Student: Which surface does this minibinder cover? Its target is the photosystem II reaction center protein Psb28 from Gloeobacterales.

Target sequence: MAVAQFLEGINEEITDIRVMASKYDTSRKTALIYIAAPKADLNQVMSFRMRDEEGEITVRDIRSKHLNGKFIGLEISHEMGSDAAWNRFYRFMERMGYA

Starting binder: HKRMYEEVVAKYSVEVENKNGRKIDLDFYIYEDEDGDLKVLVESVDYEFDVDEDERDFRRHVREVLRDVGQDDEDEVDDIVEVLRELIRRYRRR

The predicted pose of the binder on its target:
Amino acid sequence: MAVAQFLEGINEEITDIRVMASKYDTSRKTALIYIAAPKADLNQVMSFRMRDEEGEITVRDIRSKHLNGKFIGLEISHEMGSDAAWNRFYRFMERMGYA
Amino acid sequence: HKRMYEEVVAKYSVEVENKNGRKIDLDFYIYEDEDGDLKVLVESVDYEFDVDEDERDFRRHVREVLRDVGQDDEDEVDDIVEVLRELIRRYRRR
Repeated sequence: MAVAQFLEGINEEITDIRVMASKYDTSRKTALIYIAAPKADLNQVMSFRMRDEEGEITVRDIRSKHLNGKFIGLEISHEMGSDAAWNRFYRFMERMGYA
Repeated sequence: HKRMYEEVVAKYSVEVENKNGRKIDLDFYIYEDEDGDLKVLVESVDYEFDVDEDERDFRRHVREVLRDVGQDDEDEVDDIVEVLRELIRRYRRR
């Protein structure tokens, strides 16, 4: 039911998720989402959409990830400023099988 | 038992230009693990190191991060080290 897409109709496989929370306000979290083998044409990537039965989360902070100077995939930085945003993202992760 | 997230005490974001003219964003996360140890993480290049290493090792780690993205400017290394060490110092004073 849940999907992650750079382009409509092209499902991406998330490789890893790492979550960082502010020590000063733990309701502020950033999920670093790594996709090692993007299926979408990289020249057409503008945003990342996480969709499930509750709706859609759109993230535009997308960066190249490199190891020893070589492109190894894309990293999406999903900033969440509230417990509500975190709980919404957590449910998406559960629906995708990541949590 | 391990938490689902790491506690970030400071974040330093810098844009660097490599030898090919390509601009690359680096995020340095200073975080405190469950044991209270401070670490620096640069997720975009899969690099992590302990804060409490000596100054030469700390500097070497920053240099390695920059080299991973094709940057070999020692002035940039110096600038990043200065910022990171100041952020760490401020945290430890609180």

Tutor: It lies along the edge and across the face of the target's β-sheet, where Met20 and Leu32 sit among basic residues, including Arg18, Lys23 and Lys65. All structures here are computed, and every change in binding is a prediction rather than a measurement.

Student: What happens with the replacement Tyr91→Arg, in the binder's second helix?

Tutor: It underperforms the start in silico. Tyr91 lies against target Lys23 and hydrogen-bonds to it, whereas the arginine variant has no reliably predicted placement. A positive charge beside that lysine is plausibly unwelcome.

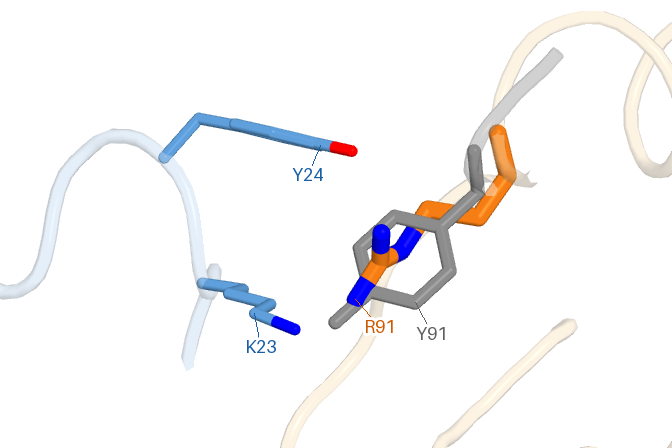
Tyr91→Arg near target Lys23 and Tyr24, with the old side chain gray, the new one orange and target residues blue. Dashes in these pictures mark polar contacts in a single prediction; a bond that most other predictions lack is treated as absent in the text.

Student: And Lys2→Ile, in the binder's opening loop?

Tutor: This outperforms the start in silico and becomes the running best. Lys2 has no steady partner, while isoleucine nestles against target Ile17, Met93 and Ala99. The adjoining binder strand also shifts: Arg3 gains backbone hydrogen bonds to target Ile17 and Val19, and Tyr5 now pairs with target Val19 and Ala21. A hydrophobic anchor may favor this alignment.

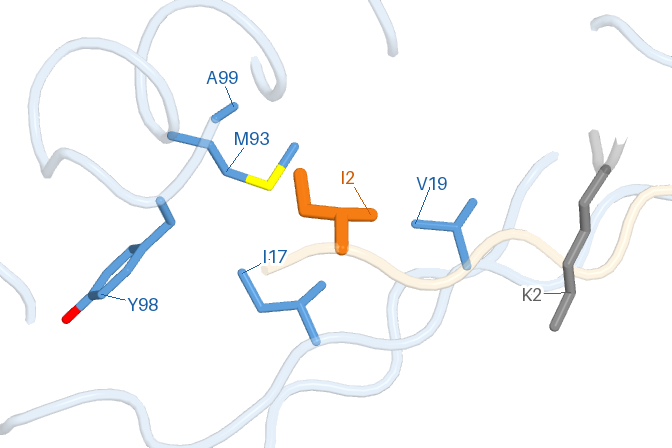
Lys2→Ile near target Ile17, Met93 and Ala99, with the old binder laid onto the new pose.

Student: What about Arg3→Phe, Tyr5→Leu and Glu32→Trp together?

Tutor: In silico, they underperform the running best by a wide margin. Arg3 and Tyr5 pair with the target's edge strand, and Glu32 forms a salt bridge with target Lys23. The variant cannot be placed with confidence, and no single replacement can be blamed.

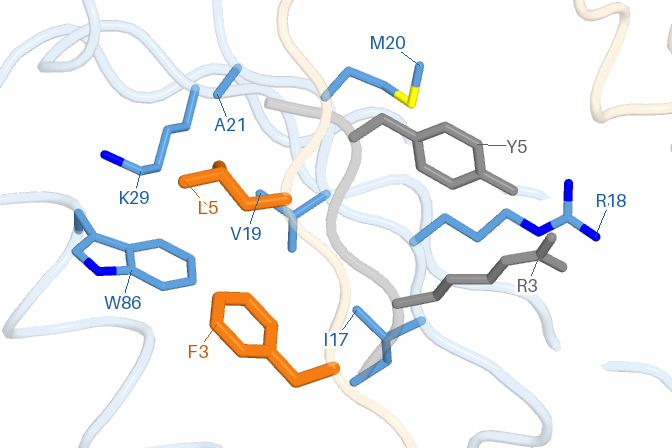
Arg3→Phe and Tyr5→Leu along target Ile17 to Ala21, with the variant laid onto the earlier pose.

Student: How does Asp46→Thr, in the binder's fifth strand, fare?

Tutor: It underperforms badly in silico. Aspartate makes a salt bridge with target Arg18; with threonine, no dependable complex emerges. This basic patch appears to need a negative partner.

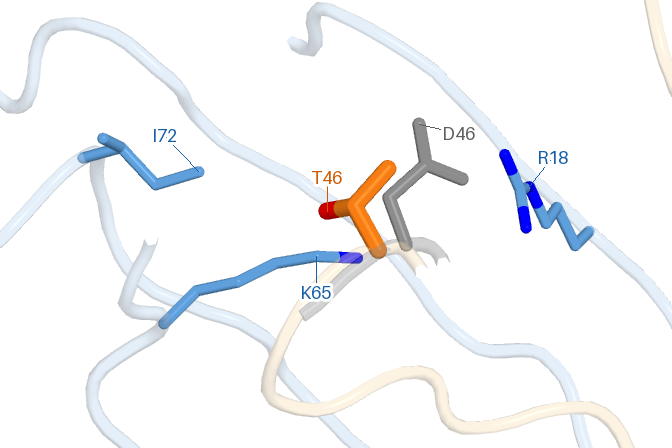
Asp46→Thr near target Arg18, Lys65 and Ile72.

Student: What does Met4→Ile do in the first strand?

Tutor: The variant underperforms in silico. Both side chains rest on target Val19, so the contacts do not explain the difference.

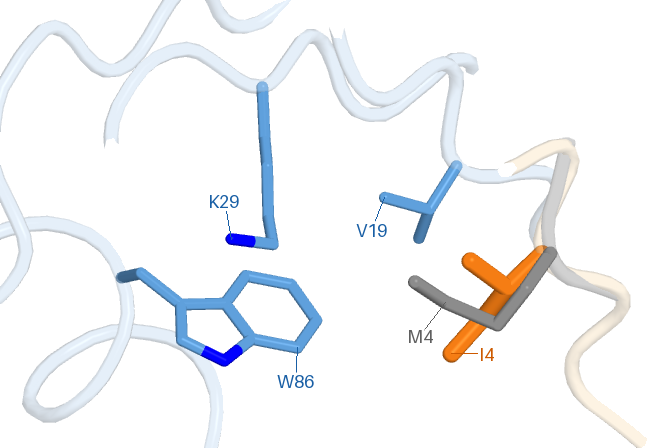
Met4→Ile near target Val19, Lys29 and Trp86.

Student: And Val69→His, in the first helix?

Tutor: It comes out about level in silico, so valine stays. Valine sits against target His66, which histidine only grazes, suggesting that this contact matters little.

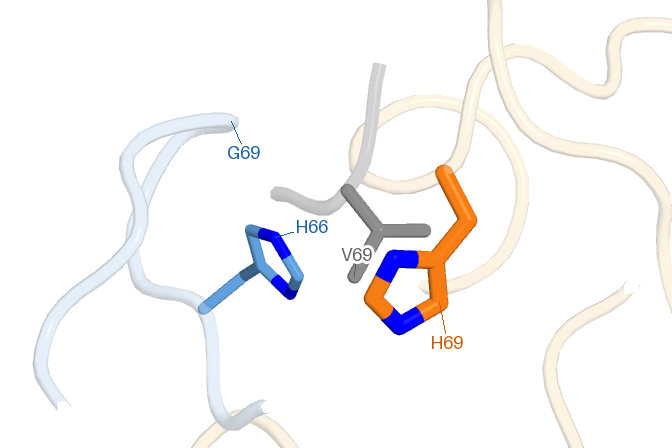
Val69→His near target His66 and Gly69.

Student: What comes of the loop replacement Glu43→Pro?

Tutor: It greatly outperforms the running best in silico and is carried forward. Glutamate forms salt bridges with target Arg18 and Lys65, but also sits near the target's acidic Asp16 and Glu75. Proline gives up those bridges and keeps the contact with target Leu32. Relief from repulsion may outweigh the loss, and the ring may also steady the loop.

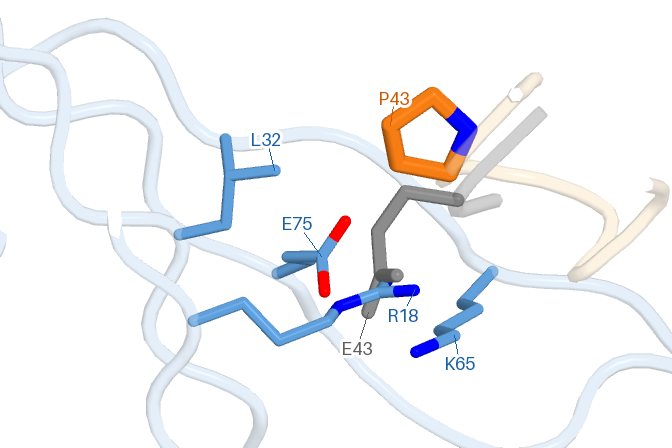
Glu43→Pro among target Arg18, Leu32, Lys65 and Glu75.

Student: How about Leu41→Lys, in the fourth strand?

Tutor: In silico it underperforms severely. Leucine covers target Met20, while the lysine variant finds no convincing placement. It probably suffers from putting a charge on a nonpolar contact near target Arg18.

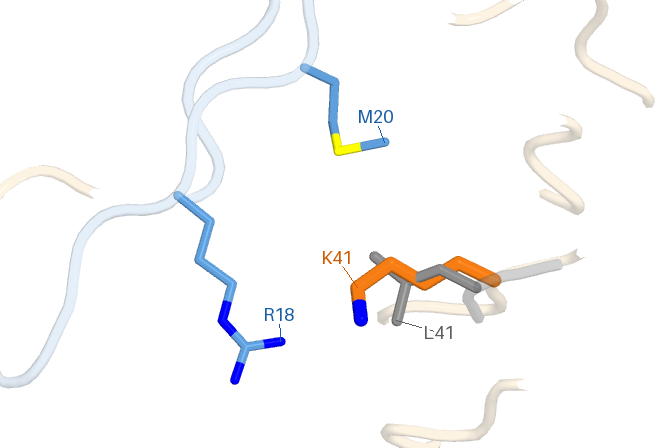
Leu41→Lys beside target Arg18 and Met20.

Student: What does Arg3→Val change?

Tutor: The two designs roughly tie in silico, and arginine remains. Valine makes the same backbone hydrogen bonds with target Ile17 and Val19, so the main chain seems to do the work here.

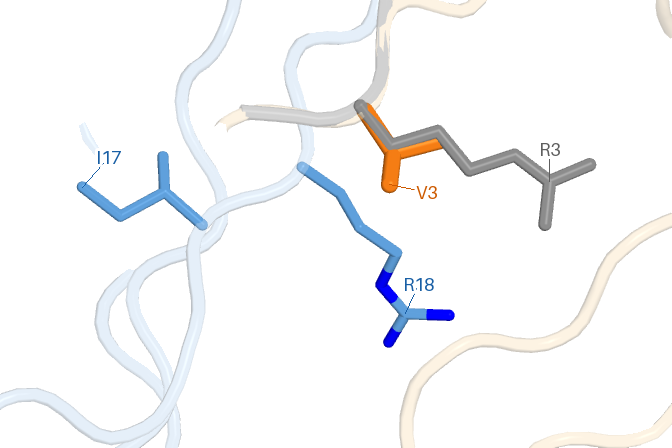
Arg3→Val near target Ile17 and Arg18.

Student: And Tyr5→Ser, on the same strand?

Tutor: That underperforms heavily in silico. Tyrosine lies over target Arg18 and Met20 while its backbone pairs with target Val19 and Ala21. Serine holds none of these steadily, and binder Asp46 loses its bridge to target Arg18. The large side chain may help seat the strand.

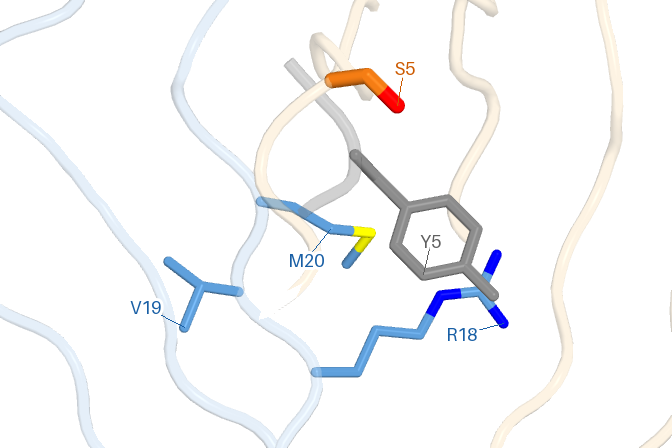
Tyr5→Ser beside target Arg18, Val19 and Met20.

Student: What is the outcome for Val8→Glu, in the second strand?

Tutor: By a large margin, it underperforms in silico. Backbone bonds to target Ala21 and Lys23 survive, and a salt bridge to target Arg28 appears. But valine's packing against target Met20 and Ala21 disappears, as does binder Leu41's contact with that methionine. The new charge pair apparently cannot repay the lost nonpolar contact.

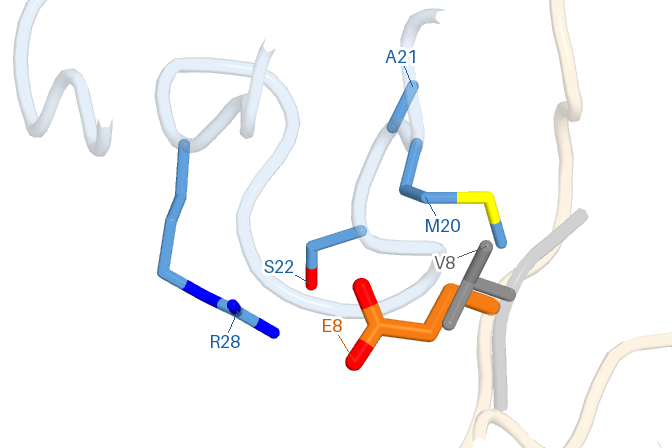
Val8→Glu near target Met20, Ala21 and Arg28.

Student: What about Pro43→Lys?

Tutor: Lysine sharply underperforms proline in silico. Proline rests on target Leu32, whereas the variant's position is uncertain. Repulsion from target Arg18 and Lys65, or a looser loop, could be responsible.

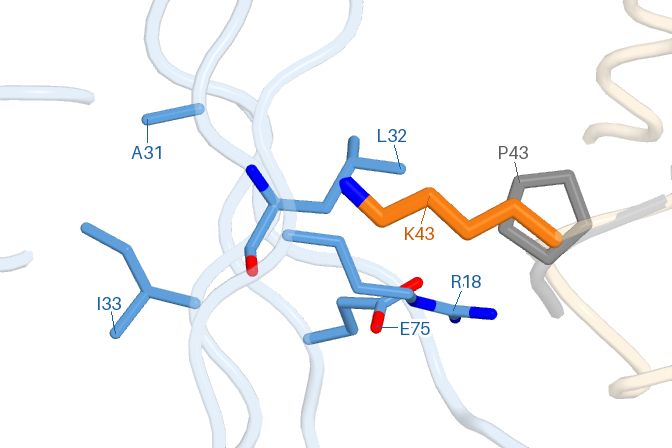
Pro43→Lys near target Arg18, Leu32 and Glu75, with the variant laid onto the earlier pose.

Student: How does the trial combining Tyr5→Lys, Asp25→His and Glu32→Gly go?

Tutor: It underperforms greatly in silico. Lys5 keeps tyrosine's partners, and His25 still touches target Arg63, but Gly32 loses the salt bridge to target Lys23. That loss, glycine's flexibility within a strand, or added positive charge near target Arg18 could each contribute.

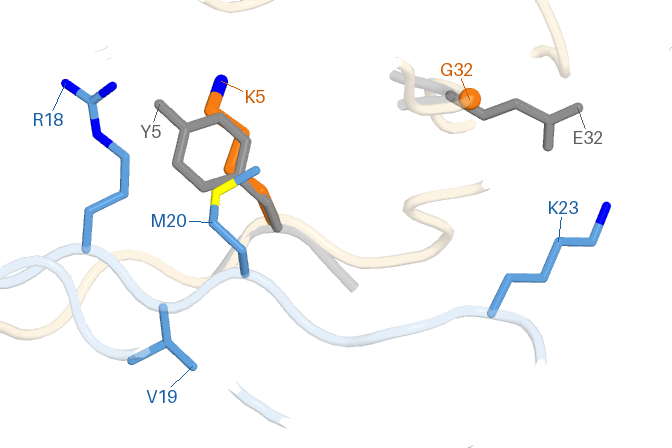
Tyr5→Lys and Glu32→Gly with target Arg18, Met20 and Lys23.

Student: And Leu41→Phe?

Tutor: Phenylalanine underperforms in silico. It keeps leucine's contact with target Met20 and adds one with target Arg18, so the contacts alone give no explanation. Leucine's shape may simply fit better.

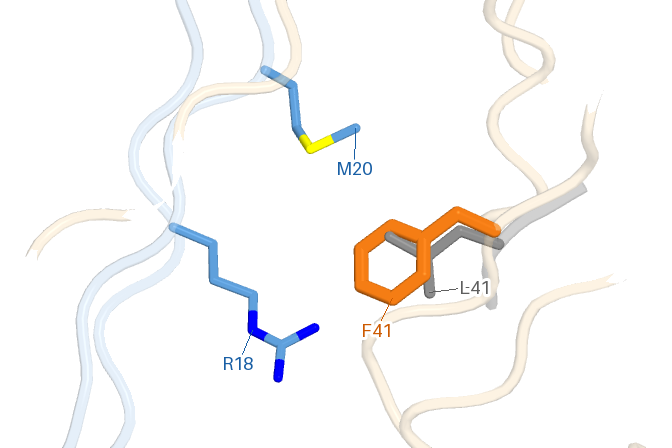
Leu41→Phe beside target Arg18 and Met20.

Student: What follows from Glu7→Gly, Asp25→Ala and Tyr91→His?

Tutor: Together they outperform the running best in silico, and all three are kept. Gly7 only brushes target Lys23, which glutamate leans on, and Ala25 preserves the contact with target Arg63. Binder position 91 switches its hydrogen bond from target Lys23 to Tyr24. Binder Val9 gains packing against target Tyr24, and binder Glu32 against target Lys23. The fit around this target loop may improve, but the credit cannot be divided.

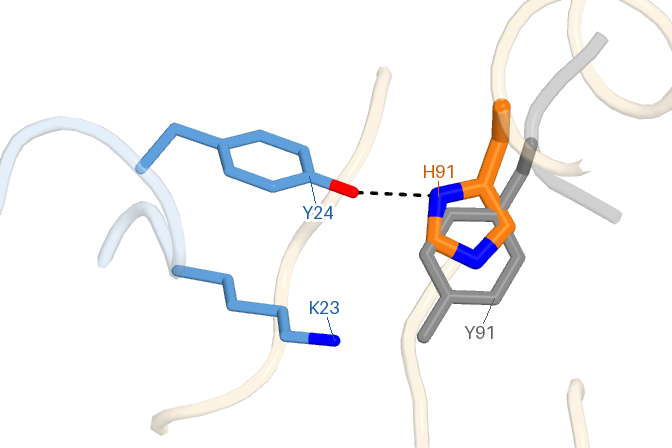
Tyr91→His near target Lys23 and Tyr24.

Student: What about Ile24→Thr, Leu41→Asp and Asp68→Glu?

Tutor: This set underperforms in silico. Thr24 loses only faint contacts, and Glu68 gains hydrogen bonds to the backbone of target Asn68 and Gly69. Asp41 trades packing on target Met20 for a salt bridge with target Arg18, while binder Asp46 loses its own bridge to that arginine. The trade may be costly, though this trial does not isolate it.

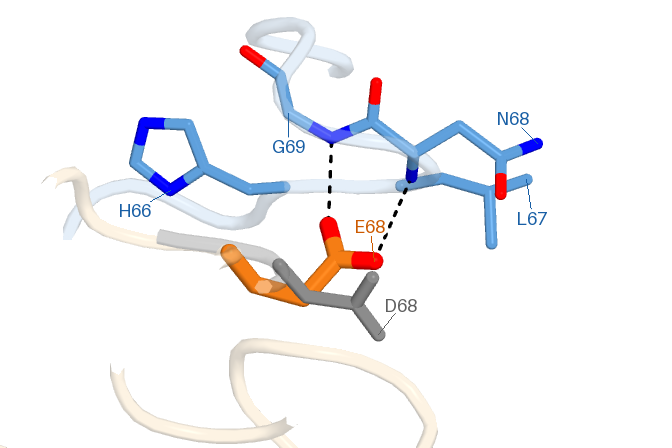
Asp68→Glu near target His66, Asn68 and Gly69.

Student: How does Glu32→Tyr do alone?

Tutor: It performs about the same in silico, so glutamate stays. Tyrosine gives up the salt bridge but still lies against target Lys23, suggesting that packing can suffice here.

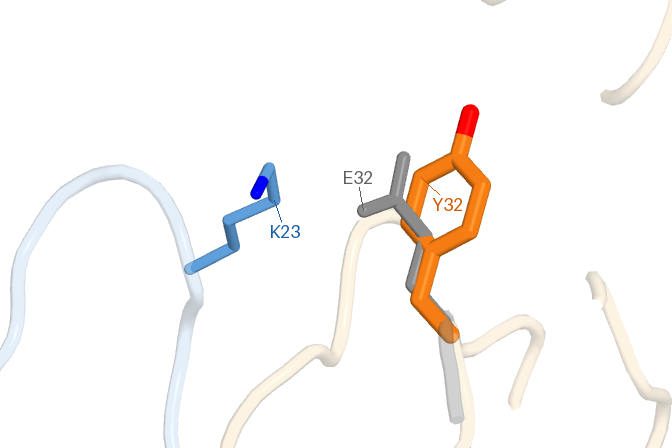
Glu32→Tyr beside target Lys23.

Student: And Met4→Leu, Tyr29→Val and Val69→Trp?

Tutor: In silico, the combination underperforms by a long way. Leu4 and Val29 retain contacts with target Val19 and Met20, respectively, and Trp69 meets target His66 more fully than valine does. These contacts leave the drop unexplained.

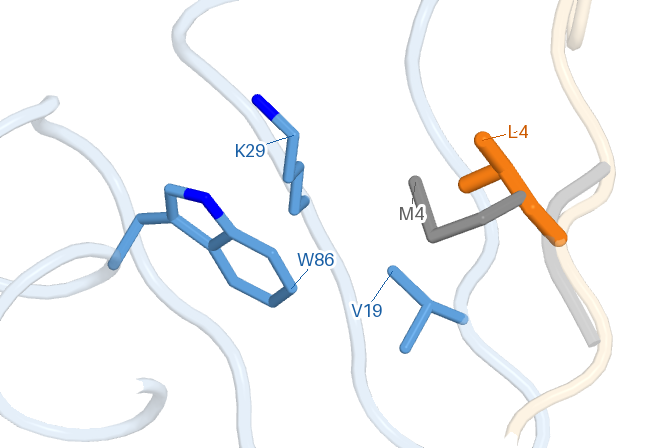
Met4→Leu near target Val19, Lys29 and Trp86.

Student: What happens with Ile2→Ala, Ser13→Thr and Pro43→Glu?

Tutor: They strongly underperform the running best in silico. Ala2 gains a backbone bond to target Tyr98 but no longer reaches target Met93, and binder position 13 has no steady partner either way. Glu43 regains its salt bridges along with its closeness to target Glu75, while binder Asp46 loses a bridge to target Lys65. The earlier single replacements point to positions 2 and 43 as likely causes.

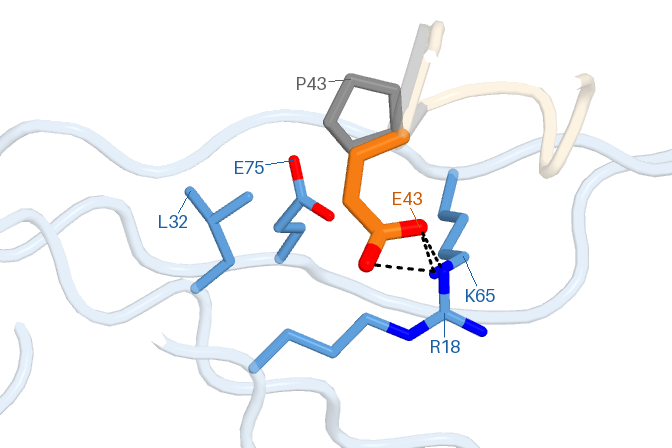
Pro43→Glu among target Arg18, Leu32, Lys65 and Glu75.

Student: Which design ranks highest overall?

Tutor: The one carrying Lys2→Ile, Glu7→Gly, Asp25→Ala, Glu43→Pro and Tyr91→His. It far outperforms the start in silico, and its interface is confidently predicted.

Its sequence: HIRMYEGVVAKYSVEVENKNGRKIALDFYIYEDEDGDLKVLVPSVDYEFDVDEDERDFRRHVREVLRDVGQDDEDEVDDIVEVLRELIRRHRRR

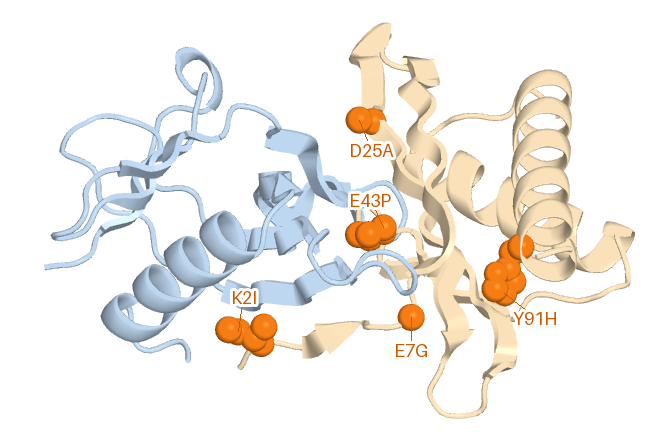
The whole final complex, with the target pale blue, the binder pale orange and side chains that differ from the start as orange spheres.

Student: So what does this target want from a binder?

Tutor: The predictions favor backbone pairing with the target's edge through binder positions 3, 5 and 8, supported by well-fitted side chains. That means hydrophobic Ile2 against target Ile17 and Met93, Met4 on target Val19, and aromatic Tyr5 with nonpolar Val8 and Leu41 around target Met20. They also favor uncharged Pro43 over target Leu32 and acidic Asp46 facing target Arg18 and Lys65. At the target's Lys23 and Tyr24 loop, glutamate or tyrosine serves at binder position 32, and His91 supplies a hydrogen bond.

In the binder, the predictions argue against charges at 8, 41 or 43, a small side chain at 5, arginine at 91, and losing the acid at 46. An added salt bridge is not expected to help if it costs nonpolar packing or brings like charges together.